# Recognition of a DUF985 domain by a helical minibinder

The target was a bacterial DUF985 domain-containing protein.

Target sequence: MQPLDLIDHPEGGRFREVFRSGNRVSTPTEDDRRALTHIYFELRTGERSLFHQVASDEVWNLYRGRGLNLYSWDGTSQAPSCITLSAEANTFCHVIPAGHWQAAEPISEAVLVGCSVAPGFEFADFQLLQPDSAQARALVGCDPALTRFLPDCDGTDALPSQEPGGRRAP

Starting binder sequence: SEEERRRTLRLFAEGIAAKAEEVFRQLESGTGSKKILYKSIERIVEMLRRVLEALEAGPQDEEDRRVIRRVKRVIRRGERILAGR

Here is the predicted structure of the unmutated complex.
């Protein structure tokens, strides 16, 4: 029996939902949303959380590992910000505002984080940044190295068990 | 785009279904704690119902229908297991 019982995530890595609130809330644009959800999220060495967005604020909490680099991008012509979560830097959590694009990778070894989403996560809110989009072109124009956080060129999302990569040219 | 969103939903659904099938195999083999495995099945079935609702909410192509059939099959098996525990 695996203690964490994690499920592959389309963004990369793997997760398990550990809490989904029974409380309901409304926002200016939506009614009847769960107040909060929380997951474990794991990235192993060499894995990445691809650029994605959700409709809610998301808190990343470092639980285990040496740390990770977390990117936040509002989708404009300015470059994404990057913060390193690590115990060595006394930086344990960070919030990605609703609708921002976010991506992450471990700084070295595997990392376990908790990700809280409020209002609670819904599958319909989740979007990956597509490599052939105008926003992806703007992102890569800011920093070509960020291409590593986009899905592979054949449209296959990066899952940990499928490696080689079809490469695509921007 | 709507096509990209639907593809992502299918990926979620397939990942969750695959985990369910792994748990079913562990239960059938007698490996591990039955109490933990039943709890896992409960969580997985709840998650599959939510992703199924999302998949069924809108126009469906052939890939959606294939995934929907798989998800429904896995849910039914999970429910039978839970009913007989």
């Amino acid at each position: 029996m695996q203690p964490l019982d994690l499920i592959d995530h389309p963004e990369g890595g793997r997760f398990r939902e550990v809490f989904r609130s029974g409380n309901r809330v409304s926002t200016p644009t939506e009614d009847d949303r769960r107040a909060l959800t929380h997951i474990y999220f794991e990235l192993r060495t060499g894995e990445r959380s691809l650029f994605h967005q959700v409709a809610s604020d998301e808190v990343w909490n470092l639980y285990r590992g040496r740390g990770l680099n977390l990117y936040s991008w509002d989708g404009t012509s300015q470059a994404p910000s990057c913060i390193t979560l690590s115990a060595e830097a006394n930086t344990f959590c960070h919030v990605i505002p609703a609708g921002h694009w976010q991506a992450a990778e471990p700084i070295s070894e595997a990392v376990l984080v908790g990700c809280s989403v409020a209002p609670g996560f819904e599958f319909a809110d989740f979007q990956l940044l597509q490599p052939d989009s105008a926003q992806a072109r703007a992102l890569v124009g800011c920093d070509p190295a960020l291409t590593r956080f986009l899905p592979d060129c054949d449209g296959t999302d990066a899952l940990p068990s499928q490696e080689p990569g079809g490469r695509r040219a921007p | 785009s709507e096509e990209e969103r639907r593809r992502t939903l299918r990926l979620f659904a397939e990942g969750i279904a695959a985990k369910a099938e792994e748990v079913f195999r562990q239960l059938e083999s007698g490996t591990g704690s039955k109490k933990i495995l039943y709890k896992s099945i409960e969580r997985i079935v709840e998650m599959l119902r939510r992703v199924l609702e999302a998949l069924e909410a809108g126009p469906q192509d052939e890939e959606d229908r294939r995934v929907i059939r798989r998800v429904k099959r896995v849910i039914r098996r999970g429910e039978r297991i839970l009913a007989g525990r």

Every structure and binding outcome described here came from computation, and none from experiment.

## Helix 1 and the N-terminus

The first mutant carried G15R, in the binder's first helix, where the glycine had only grazed the target's I7. In this variant, predicted recognition of the target was greatly improved over the starting design. The arginine lay against target D8 and formed a hydrogen bond to the backbone of target H9. Glycine is flexible and has no side chain, so replacing it probably steadied the helix, filled a gap beside D8, or both. This mutant became the running best.

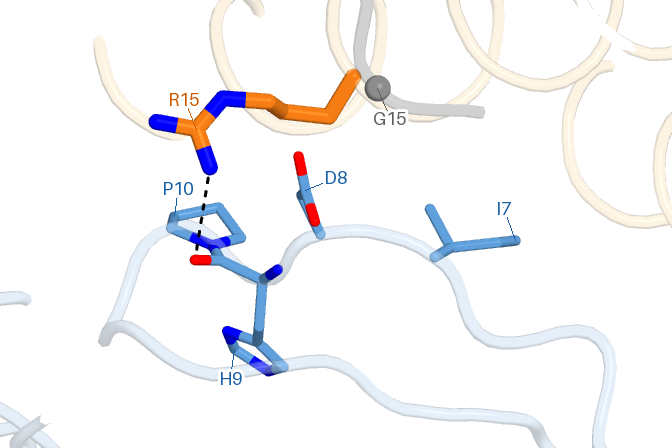
G15R beside target I7, D8, H9 and P10, with the old residue in gray, the new one in orange and the target's residues in blue. Each close-up shows one of several predicted models, with close polar atoms joined by dashes; the description keeps to bonds found in a majority of the models.

R7F, earlier in the same helix, replaced an arginine that was hydrogen-bonded to target Q130. Predicted affinity after the change was essentially the same. The phenylalanine gave up that bond and only brushed target G155, which suggested that the bond had contributed little. R7 was retained.

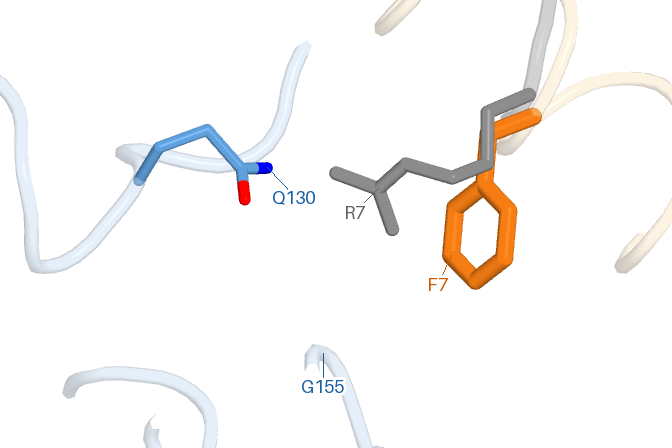
R7F with target Q130 and G155.

F12S altered a helix 1 residue that was nestled among target H9, P10, F121, F123 and F126. Placed in the running best, it shifted modelled binding very unfavorably. Serine kept only the contact with P10, and the binder moved on the target. In the new pose, binder R7 lay against target Q130 and paired with D132, and binder T8 reached target Q127. However, binder E4 left Q130, L11 left P10, and R15 lost its backbone hydrogen bond. A small polar side chain apparently could not fill the aromatic pocket that held the helix in place, and F12 stayed.

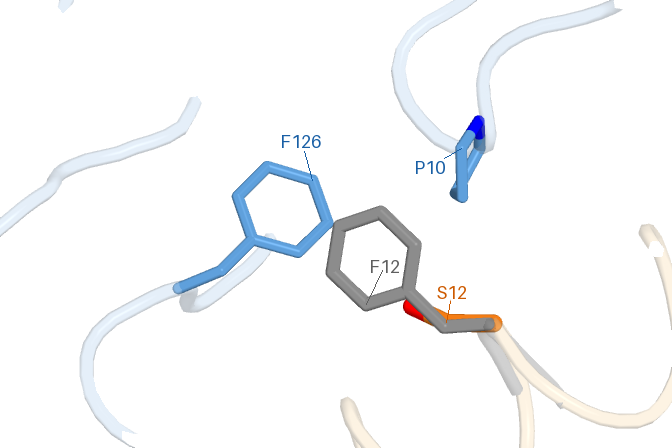
F12S with target P10 and F126, the old binder laid onto the new pose.

S1Q changed the binder's first residue, a loop serine with no lasting contact with the target. The prediction flagged it as probably neutral for affinity. Glutamine found no stable partner either, as might be expected at a free chain end, and the change was not kept.

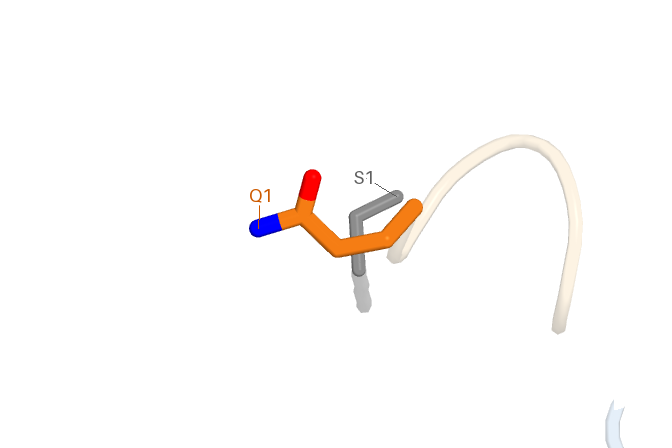
S1Q, with no target residue near enough to be drawn.

## The contact face of helix 1

F12Y added a hydroxyl to the binder ring that sat among target H9, P10, F121, F123 and F126. In the model, the change seemed to hurt badly. Tyrosine kept all of those neighbors, also touched target F15 and formed a hydrogen bond to H9. Elsewhere, though, binder K19 lost its bond to the backbone of target L6, and binder R50 came away from target F123. The hydroxyl may have crowded a largely nonpolar pocket and disturbed the fit around it. Taken with the serine mutant, this pointed to a need for both the size and the nonpolar character of phenylalanine, which remained.

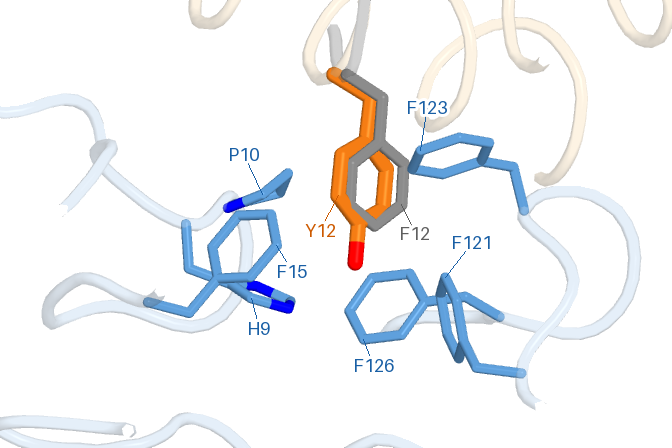
F12Y among target H9, P10, F15, F121, F123 and F126.

I16L swapped one isomer for another a helical turn further along, where the binder's isoleucine rested on target I7 and F123. Relative to the running best, it sharply weakened the predicted association. The mutant could not be placed reliably on the target, so its contacts offered no explanation. Isoleucine branches closer to the backbone than leucine does, and that shape may have mattered as much as hydrophobicity. I16 was retained.

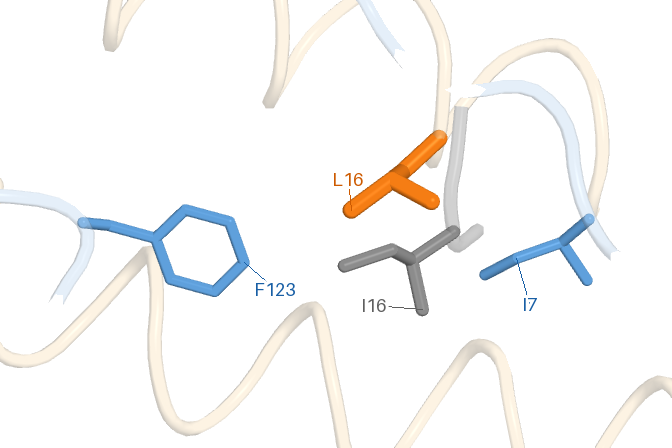
I16L with target I7 and F123.

T8Y put a large ring on helix 1 in place of a threonine that leaned on target F126. In this variant, computed recognition was poorer than in the running best. Tyrosine still met F126, reached target L128 and formed a hydrogen bond to Q130, so the contacts did not account for the loss. The ring may have been awkward to accommodate, and the threonine was kept.

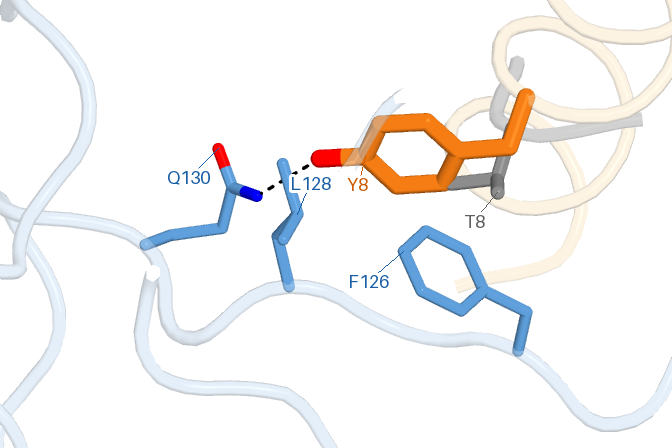
T8Y with target F126, L128 and Q130.

R15A shortened the binder arginine that lay against target D8 and bonded to the backbone of H9. Predicted affinity after the change was about the same. Alanine still touched D8 but made no such hydrogen bond. The earlier gain over glycine therefore probably came from helix stability or simple packing, which a methyl group could also supply, more than from arginine's charge or reach. R15 stayed in the running best.

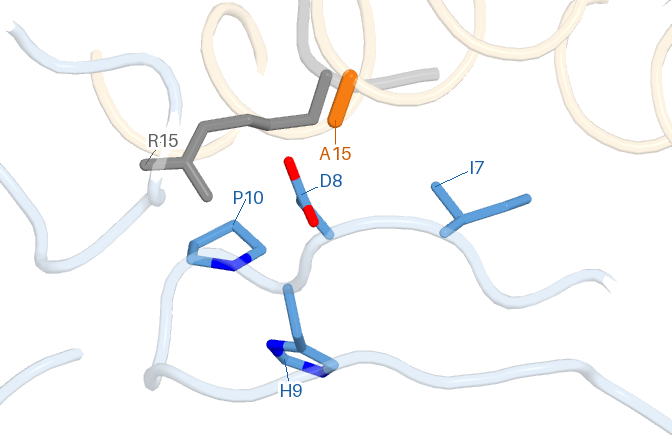
R15A beside target I7, D8, H9 and P10.

## The contact face of helix 2

M47G removed a side chain in the binder's second helix that lay across target I7, F15 and F123. Introduced into the running best, it moved predicted binding strongly in the unfavorable direction. No dependable bound arrangement emerged. Glycine would be expected both to uncover this hydrophobic patch and to loosen the helix, and the mutant could not separate those effects. M47 was kept.

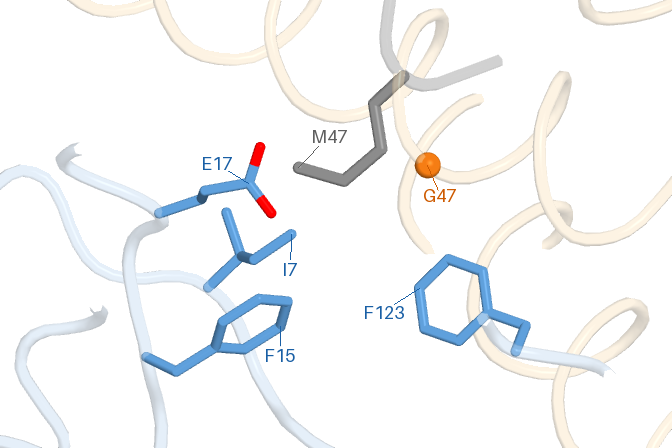
M47G with target I7, F15, E17 and F123.

R43N, a turn earlier, replaced a binder arginine that formed a salt bridge with target D5 but also sat near the like charge of target R16. The model flagged it as making little difference to affinity. Asparagine lost the salt bridge and made only glancing contact with R16. Removing an attraction and a repulsion together may have left the balance unchanged, and the change was not adopted.

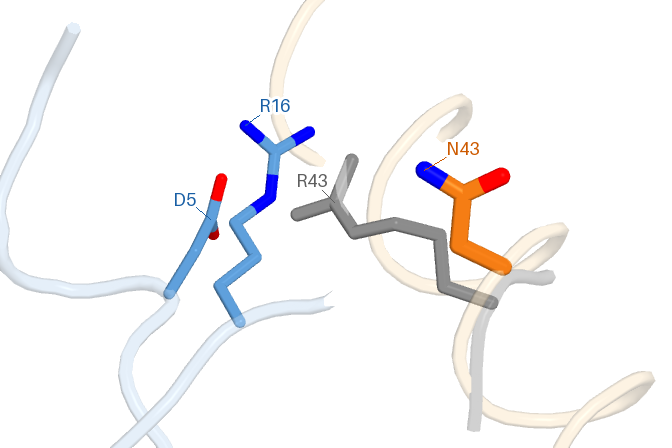
R43N with target D5 and R16.

## Around the hydrophobic patch

E4R reversed a charge near the start of helix 1, where the binder's glutamate rested on target Q130, close to the similarly negative D132. The change seemed to do next to nothing for predicted binding. Arginine kept the Q130 contact and formed a salt bridge with D132. Binder L11 also reached target D157, while binder R15 paired with D157 and bonded to the backbone of target A158. These additions may have been too exposed to water, or too mobile, to count for much. E4 remained.

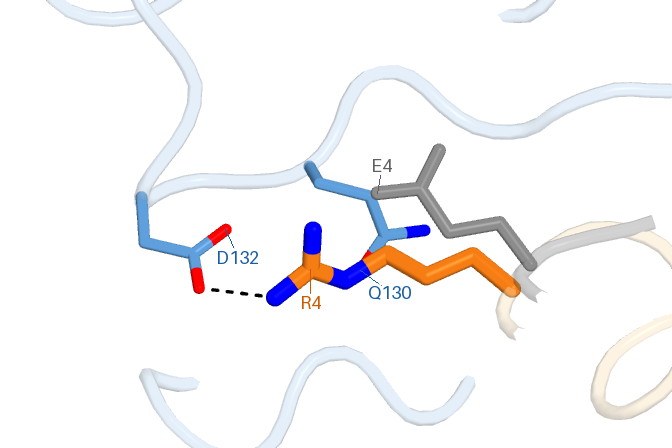
E4R with target Q130 and D132.

K19E made the opposite reversal further along helix 1. The binder's lysine had formed a salt bridge with target D5, bonded to the backbone of L6 and lain against I7. Relative to the running best, the change greatly weakened the modelled association. The prediction settled on no trustworthy pose. Glutamate would have brought a negative charge up to D5 and could not have donated a hydrogen bond, which plausibly explained the loss. It was discarded.

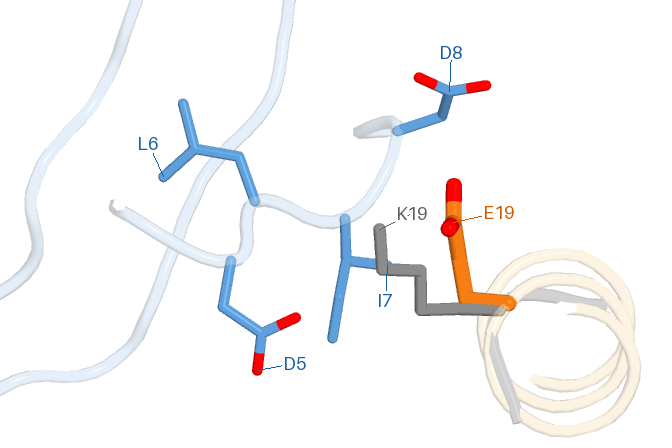
K19E with target D5, L6, I7 and D8, the variant laid onto the earlier design's pose.

R43S returned to the helix 2 arginine that paired with target D5 and lay near target R16. In this variant, predicted recognition was about equal to that of the running best. Serine formed a hydrogen bond to R16 and lost the salt bridge, while binder F12 gained a contact with target F15. With arginine, asparagine and serine all faring alike, the position appeared indifferent among these polar side chains. R43 was left in place.

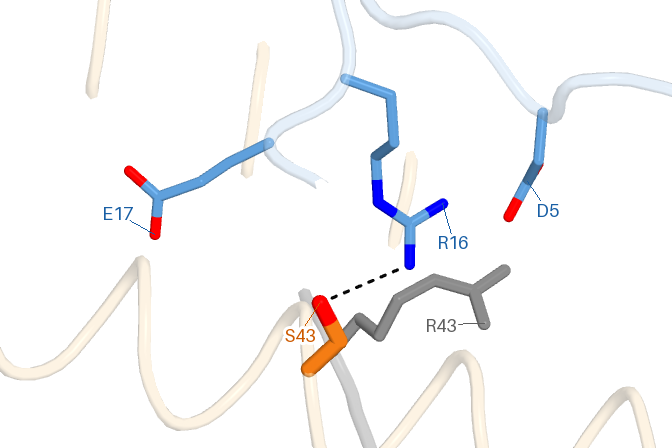
R43S with target D5, R16 and E17.

K19H placed an imidazole ring where the binder's lysine had engaged target D5, the L6 backbone and I7. Predicted affinity after the change was improved. Histidine formed a hydrogen bond to D5 and rested against both D5 and I7, without the salt bridge or the bond to L6. A full positive charge thus appeared unnecessary. A compact, less flexible hydrogen-bond donor may have fitted more closely than lysine, while avoiding the repulsion expected of glutamate. K19H joined G15R in the running best.

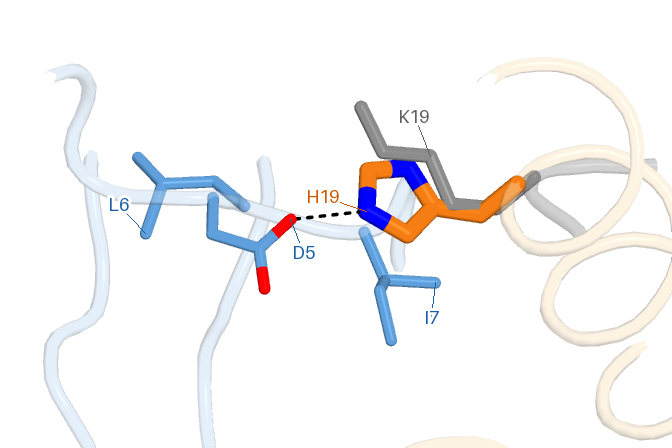
K19H with target D5, L6 and I7.

L11E introduced a charge in helix 1, where the binder's leucine lay on target P10. Placed in the new running best, it shifted computed binding very unfavorably. Glutamate still touched P10, so no lost contact explained the result. A carboxylate is a poor partner for proline's nonpolar ring, and the cost of partly shielding it from water may have been responsible. L11 was retained.

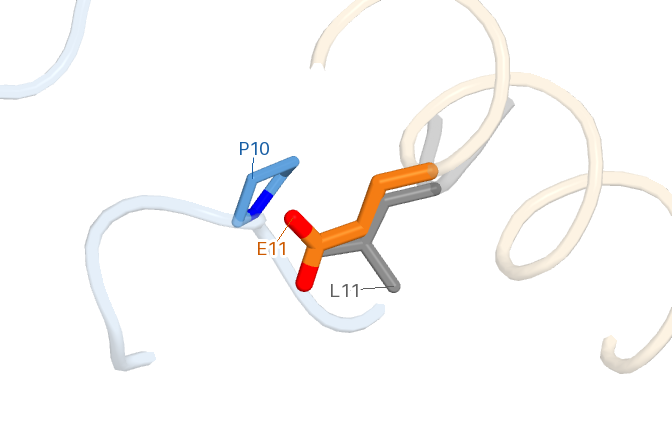
L11E with target P10.

## What the target wants from a binder

The best design overall carried G15R and K19H. It had a confidently modelled interface and was predicted to bind far better than the starting design.

Final binder sequence: SEEERRRTLRLFAERIAAHAEEVFRQLESGTGSKKILYKSIERIVEMLRRVLEALEAGPQDEEDRRVIRRVKRVIRRGERILAGR

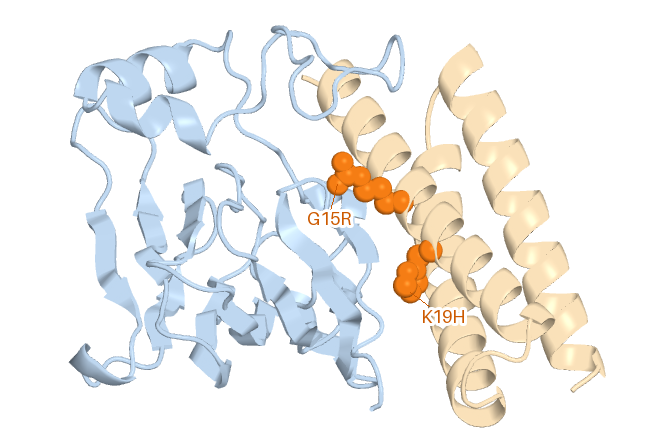
The whole final complex, with the target in pale blue, the binder in pale orange and the side chains that differ from the start as orange spheres.

The predictions favored a closely fitted hydrophobic center over target I7, P10, F15, F121, F123 and F126. On the binder, this meant phenylalanine at 12, isoleucine at 16, methionine at 47 and leucine at 11. Binder L9, R50 and V51 also touched target F123, and R50 paired with target E17, but these positions were not tested. Beside the center, the models preferred arginine or alanine to glycine at binder position 15, and histidine at 19, facing target D5 and I7. Positions 1, 4, 7 and 43 tolerated every change tried.

The predictions argued against glycine at binder positions 15 and 47, negative charge at 11 and 19, serine at 12 and a bulky tyrosine at 8. Even the conservative changes F12Y and I16L carried large predicted penalties. Extra hydrogen bonds and salt bridges did not reliably improve modelled binding, which appeared to depend more on the shape and nonpolar fit of the central side chains.